Scientist: The target is a bacterial protein with a CheX-like chemotaxis phosphatase domain. What is the site like?

Colleague: It is mostly helical, with hydrophobic side chains bordered by polar and charged ones. The structures and outcomes here are all model predictions, so experiments might show something different.

Scientist: The target sequence is MNSADYKQLLKKAIIETIENLAFIQLIEAEDPRAFDSGPGYSQDMLSVYMPVKSEYGILIMSASNAILKETARNIFALEPDAEIGENVINDTVSELLNTVSGQFMRSLTPKDEFYELGLPVVGTFDLSNVNGESVSCAFETEHGDKLFISYIRISK

The starting minibinder is MSELLRLAFAFYRLIRDHPYEEQKELAKKLYEVLKEEVEDKELVERFYDNLERIIEYYEEKKKKQ

Predicted starting complex, target first:
Amino acid sequence: MNSADYKQLLKKAIIETIENLAFIQLIEAEDPRAFDSGPGYSQDMLSVYMPVKSEYGILIMSASNAILKETARNIFALEPDAEIGENVINDTVSELLNTVSGQFMRSLTPKDEFYELGLPVVGTFDLSNVNGESVSCAFETEHGDKLFISYIRISK
Amino acid sequence: MSELLRLAFAFYRLIRDHPYEEQKELAKKLYEVLKEEVEDKELVERFYDNLERIIEYYEEKKKKQ
């Protein structure tokens, strides 16, 4: 399976999860490299990462607080301006990556093979000494709120 | 709030592998449990309505594929 196939499966997993669960339409950004080469903490973004233990992989996602709040509001059918606490925002980003990773790995993994996932960790994954193949997808909502997701297969 | 959020994500992960009728049954069972255990009745009603919304949206997307 090549990098284009990984990217397509990752893109499908995040778009379908956000649309089906939170009813938010994601529009793929035309140039992922226009983002500062990875998940950013700039402005009100929250980052989460998760190991894919079965293949030395790491899933990294960064999403605006606005997307995370909208997701939580839609799940509870709340008013568009309802207050969303920090604990709920953190849980939202963690559960979102947990769900996306499962769908991504199910799509990637042959039926007679198994995959193993770690647990999501809110925070930035240190890439300074990481070598490997990566795929990245960047998205915006109709309001211009941003989401970035990347899968890195770490070289031995 | 965080508990119901986690339950909504788990519900979505589960229904992907089940037919429409089983999805509806699961949502109803969760609703009956939550009505007895959660004091905020309006929250439980909104949560249940949203589970139904997820099911219907997911089923509509499947029909168009």

Binder Y57, in helix 3, packs on target E19, N20 and F23. Tell me whether Y to F at position 57 leaves binding better or worse.

Colleague: Neither; predicted binding is about equal. Phenylalanine meets the same residues, so the hydroxyl seems dispensable. The starting design remains the running best.

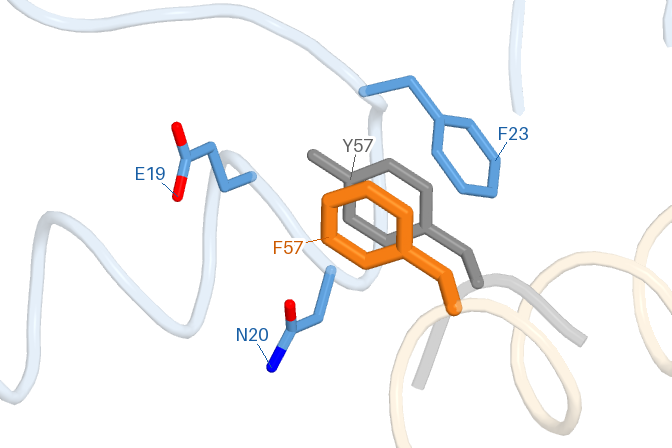
Y to F at position 57, with the old side chain gray, the new one orange, and target E19, N20 and F23 blue. The close-ups each come from a single predicted structure, whose polar contacts are dashed; the description keeps to bonds found in a majority of the models.

Scientist: Binder K61 forms a salt bridge with target E19. What's the verdict on K to G at position 61?

Colleague: Unfavorable, with much weaker predicted binding and no reliable pose. Glycine removes the charge pair and may also loosen the helix.

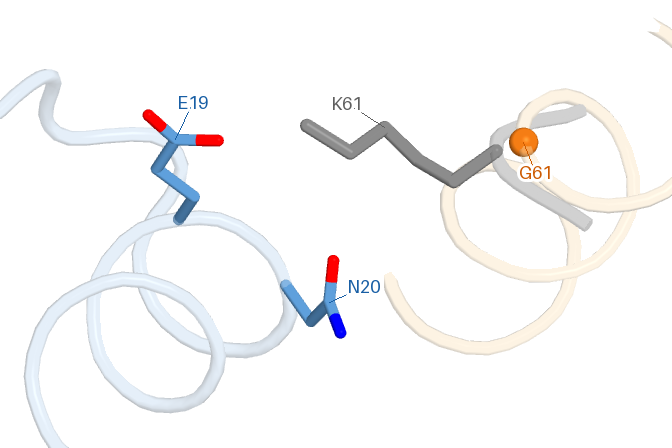
K to G at position 61, overlaid on the earlier pose, with target E19 and N20.

Scientist: Binder R53 rests against target F23. Does R to M at position 53 weaken the interaction?

Colleague: Yes, the predicted interaction weakens greatly, and the binder's placement is uncertain. Methionine is long and flexible too, so arginine's charged, hydrogen-bonding tip may be what is missing.

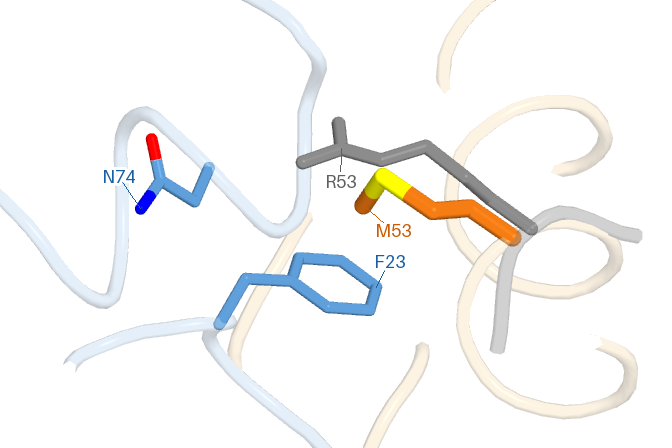
R to M at position 53, overlaid on the earlier pose, with target F23 and N74.

Scientist: With R to Y at position 53, facing that same F23, does the variant bind more tightly than the running best?

Colleague: No, far less tightly in the prediction, again without a dependable pose. A ring could pack on F23, so hydrophobic contact alone apparently cannot replace arginine.

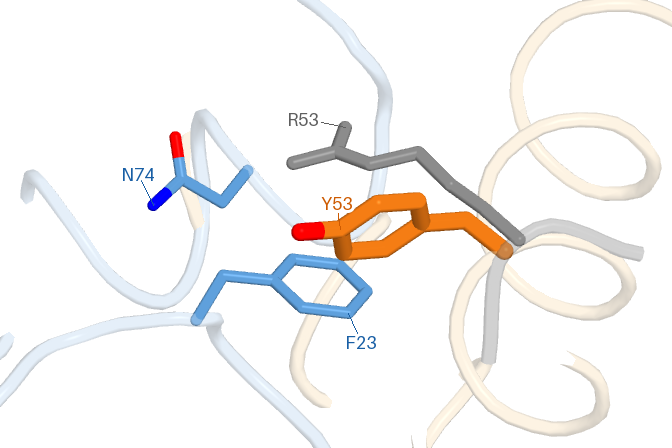
R to Y at position 53, overlaid on the earlier pose, with target F23 and N74.

Scientist: Binder R46 hydrogen-bonds to the backbone of target F76 and touches A77. Is R to Y at position 46 better or worse?

Colleague: Far worse, as modelled, with no convincing placement. A rigid, neutral ring may suit this edge of the site less than a flexible, positive chain.

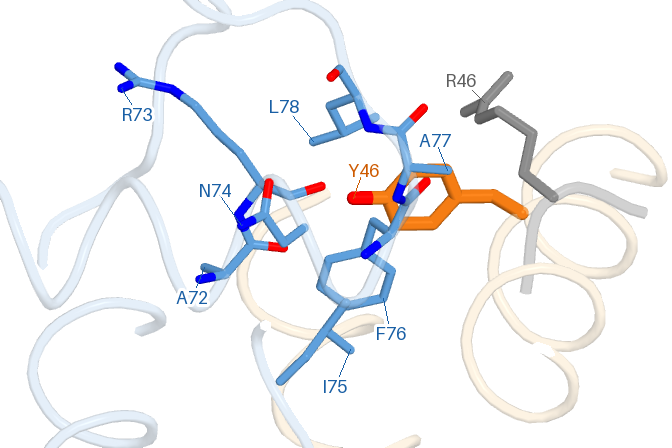
R to Y at position 46, overlaid on the earlier pose, with target A72 through L78.

Scientist: Binder F47 has no steady target contact. What's the verdict on F to L at position 47?

Colleague: Favorable: predicted binding improves, and this becomes the running best. L47 packs on target F76, and binder R46 shifts from A77 onto F76. Binder I54 reaches target F23, while S2 hydrogen-bonds to target N87. The smaller hydrophobic side chain probably lets helix 3 seat better.

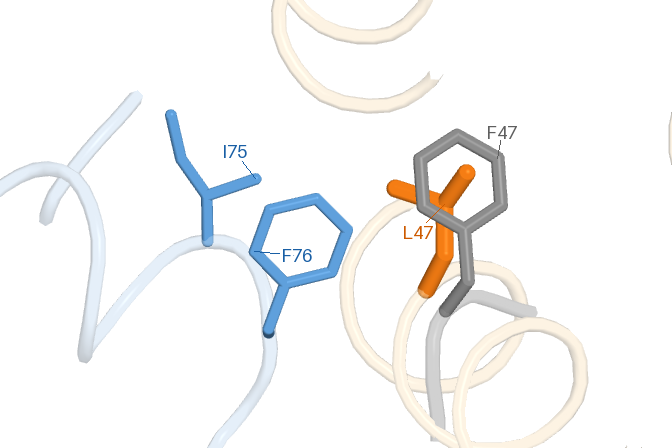
F to L at position 47, with target I75 and F76.

Scientist: Given that L47 touches target F76, does L to S at position 47 weaken the interaction?

Colleague: Yes, greatly, by prediction. Serine makes no lasting contact, and binder L43 and R46 also leave F76. It is probably too small and polar to sustain that hydrophobic cluster.

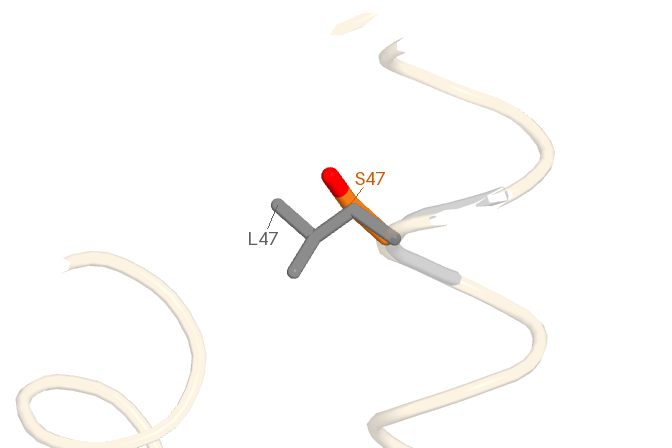
L to S at position 47, with the old binder overlaid on the new pose and no target residue close enough to draw.

Scientist: Binder N50 packs on target I75 and hydrogen-bonds to its backbone. Does N to G at position 50 give tighter binding?

Colleague: Yes, tighter in the model, so it joins L47 in the running best. Glycine only grazes target N74, I75 and A77, and a few contacts fade elsewhere, but binder I54 now packs on I75. Making room seems worth more than the hydrogen bond.

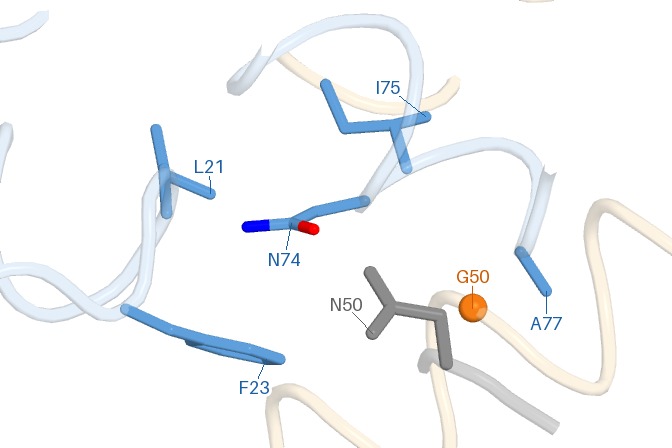
N to G at position 50, with target L21, F23, N74, I75 and A77.

Scientist: Binder I55 has no regular target contact. Tell me whether I to V at position 55 is better or worse than the running best.

Colleague: Worse, by prediction. Valine makes no steady contact either, but neighboring I54 loses target L21, F23 and I75. Position 55 may help hold helix 3 in place.

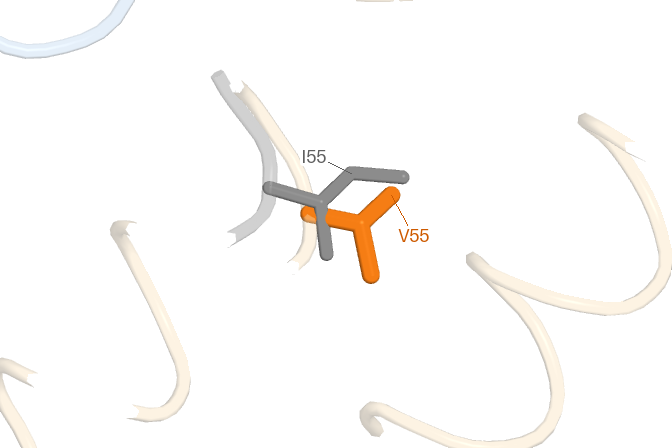
I to V at position 55, with no target residue close enough to draw.

Scientist: Binder E52 also lacks a steady partner on the target. What's the verdict on E to M at position 52?

Colleague: Favorable: computed binding improves, and M52 is carried forward with L47 and G50. Methionine gains no steady contact, so the contacts don't explain this result.

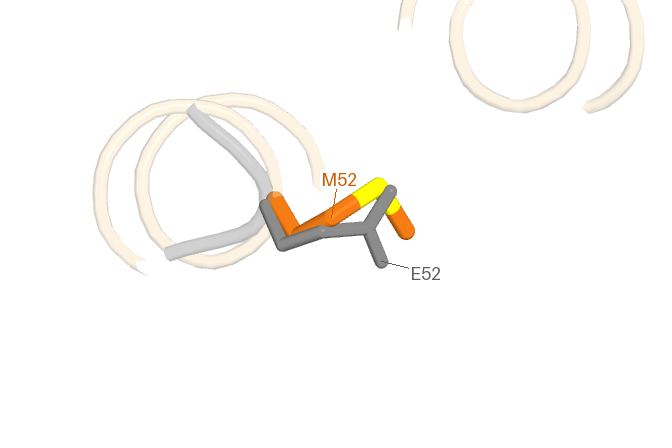
E to M at position 52, with no target residue close enough to draw.

Scientist: Binder R46 now only brushes target I75 through L78. Does R to D at position 46 weaken the interaction?

Colleague: Yes, the modelled interaction weakens sharply, leaving no trustworthy pose. Target E79 is nearby and could repel aspartate. Tyrosine also fares badly here, so the positive charge may matter despite the faint contact.

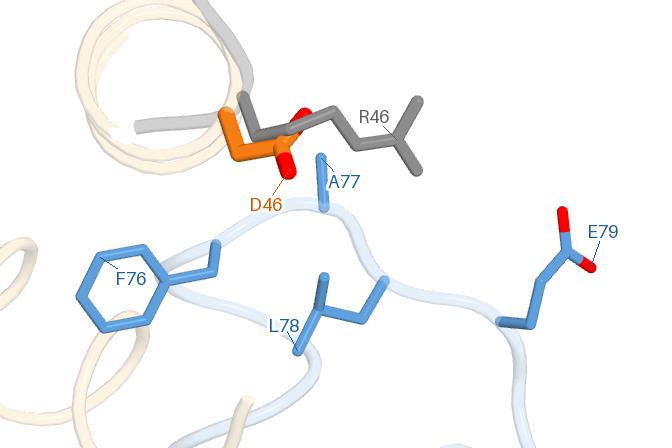
R to D at position 46, overlaid on the earlier pose, with target F76, A77, L78 and E79.

Scientist: In helix 1, binder L4 lies against target F76. With L to F at position 4, does the variant bind more tightly?

Colleague: No, less tightly, as predicted. The ring still meets F76, but binder L5 trades target A72 and V88 for I75, and M1 loses V88. The extra bulk seems to displace the helix.

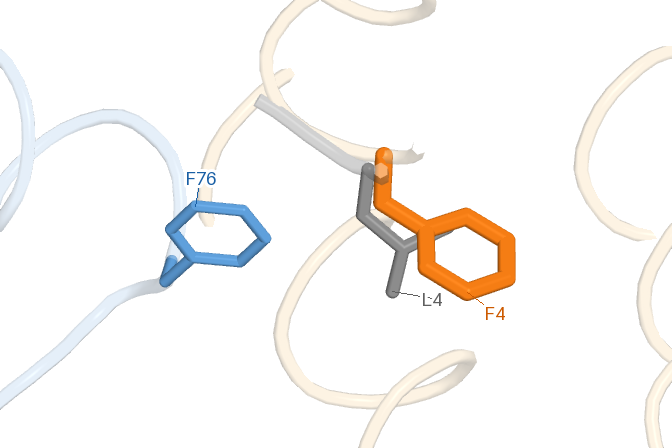
L to F at position 4, with target F76.

Scientist: Binder S2 hydrogen-bonds to target D91. Is S to A at position 2 better or worse?

Colleague: Neither; predicted binding looks about equal, so serine stays. Alanine just skims target N87, V88 and D91. The bond may add little, perhaps because binder R6 also pairs with D91.

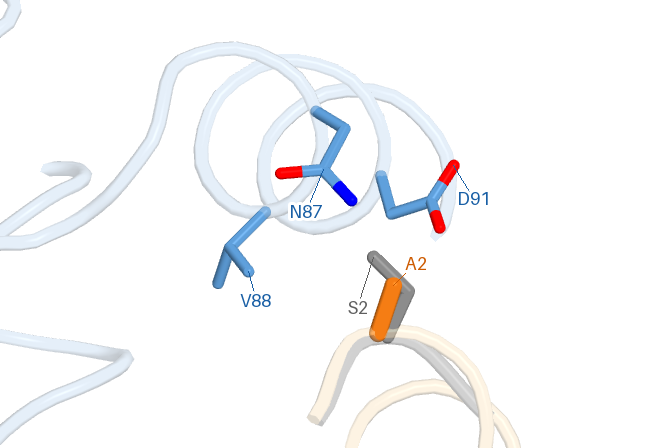
S to A at position 2, with target N87, V88 and D91.

Scientist: Binder M1, ahead of helix 1, packs on target F76 and V88. What's the verdict on M to Y at position 1?

Colleague: Unfavorable, with much weaker predicted binding. Tyrosine keeps both partners, but binder L5 again moves from target A72 and V88 to I75, and R6 loses its packing on D91. This corner seems to accommodate added rings poorly.

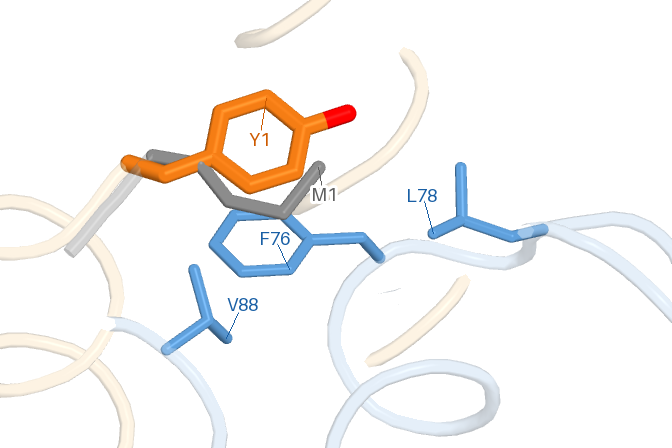
M to Y at position 1, with target F76, L78 and V88.

Scientist: Binder R16 hydrogen-bonds to target Q103 and sits near the similarly charged R106. Does R to K at position 16 weaken the interaction?

Colleague: No, the predicted interaction is essentially unaffected, and arginine stays. Lysine keeps the like-charge pairing and loses the Q103 bond, while binder R53 loses a bond to the backbone of target N74. Neither bond appears essential.

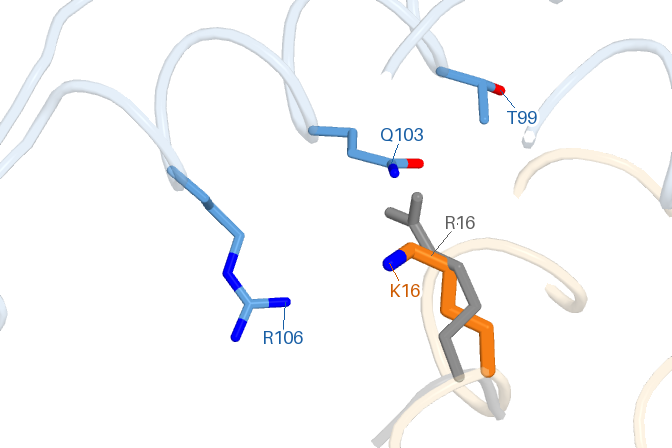
R to K at position 16, with target T99, Q103 and R106.

Scientist: Binder G50 scarcely meets target N74, I75 and A77. Does G to N at position 50 bind more tightly than the running best?

Colleague: No, far less tightly in the model. Asparagine regains its packing and hydrogen bond at I75, but binder L5 loses target V88, F9 loses T92, and R53 loses the N74 backbone. A side chain here probably disturbs how both helices sit.

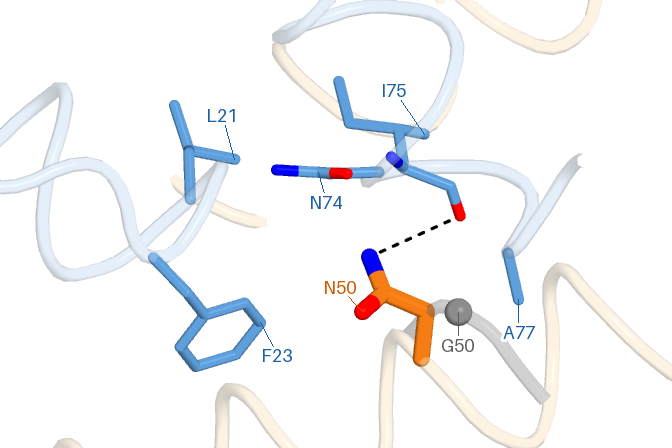
G to N at position 50, with target L21, F23, N74, I75 and A77.

Scientist: Binder L47 sits against target F76. Tell me whether L to F at position 47 is better or worse alongside G50 and M52.

Colleague: Far worse, by prediction, and no pose is reliable. Taken with the serine result, this suggests a space suited to a medium-sized hydrophobic residue.

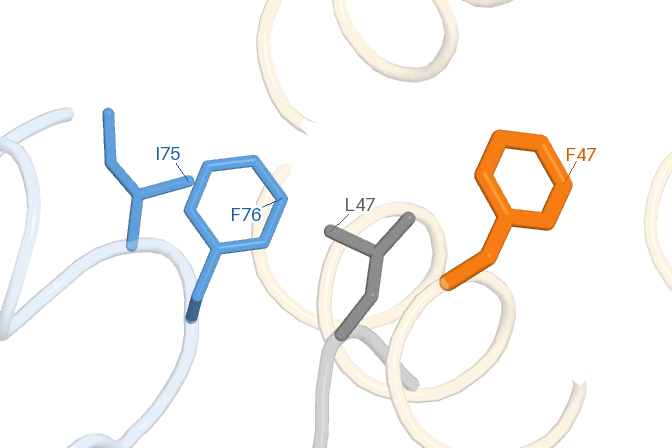
L to F at position 47, overlaid on the earlier pose, with target I75 and F76.

Scientist: Binder F9 packs on target L21, I75, T92, E95 and L96. What's the verdict on F to L at position 9?

Colleague: Neutral. Predicted binding is about unchanged, so phenylalanine stays. Leucine keeps L21, I75 and E95, while binder Y12 loses target N20. New contacts, including binder L5 on I75 and R13 with the E95 backbone, may compensate.

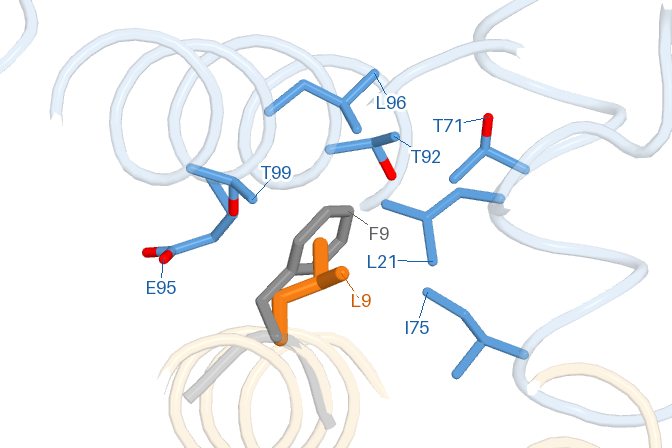
F to L at position 9, with target L21, T71, I75, T92, E95, L96 and T99.

Scientist: Which design is best overall?

Colleague: The one combining L47, G50 and M52. It has a confidently modelled interface and is predicted to bind far better than the start. Its sequence is MSELLRLAFAFYRLIRDHPYEEQKELAKKLYEVLKEEVEDKELVERLYDGLMRIIEYYEEKKKKQ

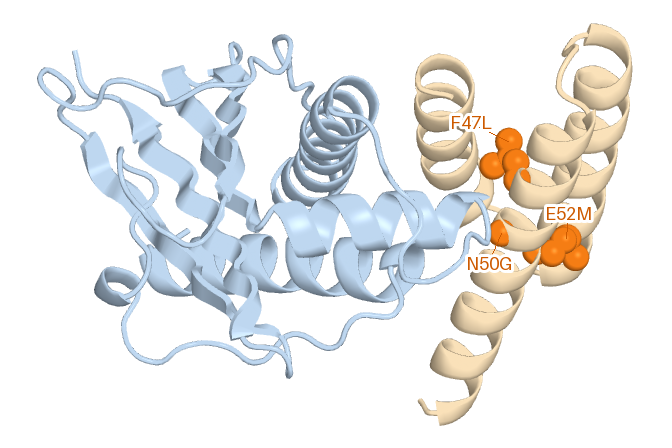
The final complex, with the target pale blue, the binder pale orange, and side chains that differ from the start as orange spheres.

Scientist: So what does this target want from a binder?

Colleague: The predictions favor well-fitted hydrophobic side chains over target L21, F23, I75, F76 and V88. Binder M1, L4, L5, F9, L43, L47 and I54 supply them, with a ring at 57, and leucine also serves at 9. They favor glycine at 50, and isoleucine at 55 and methionine at 52 despite their lack of steady contact.

Around that core, they favor arginine at 46 and 53 and lysine at 61, facing target E19. Binder R6, R13 and D17 pair with target D91, E95 and R106, and Y12 bonds to N20, though no mutation tests those positions. The hydrogen bonds from 2 and 16 look optional. The predictions argue against rings at 1, 4 and 47, serine at 47, asparagine at 50, and removing the positive charges at 46, 53 and 61.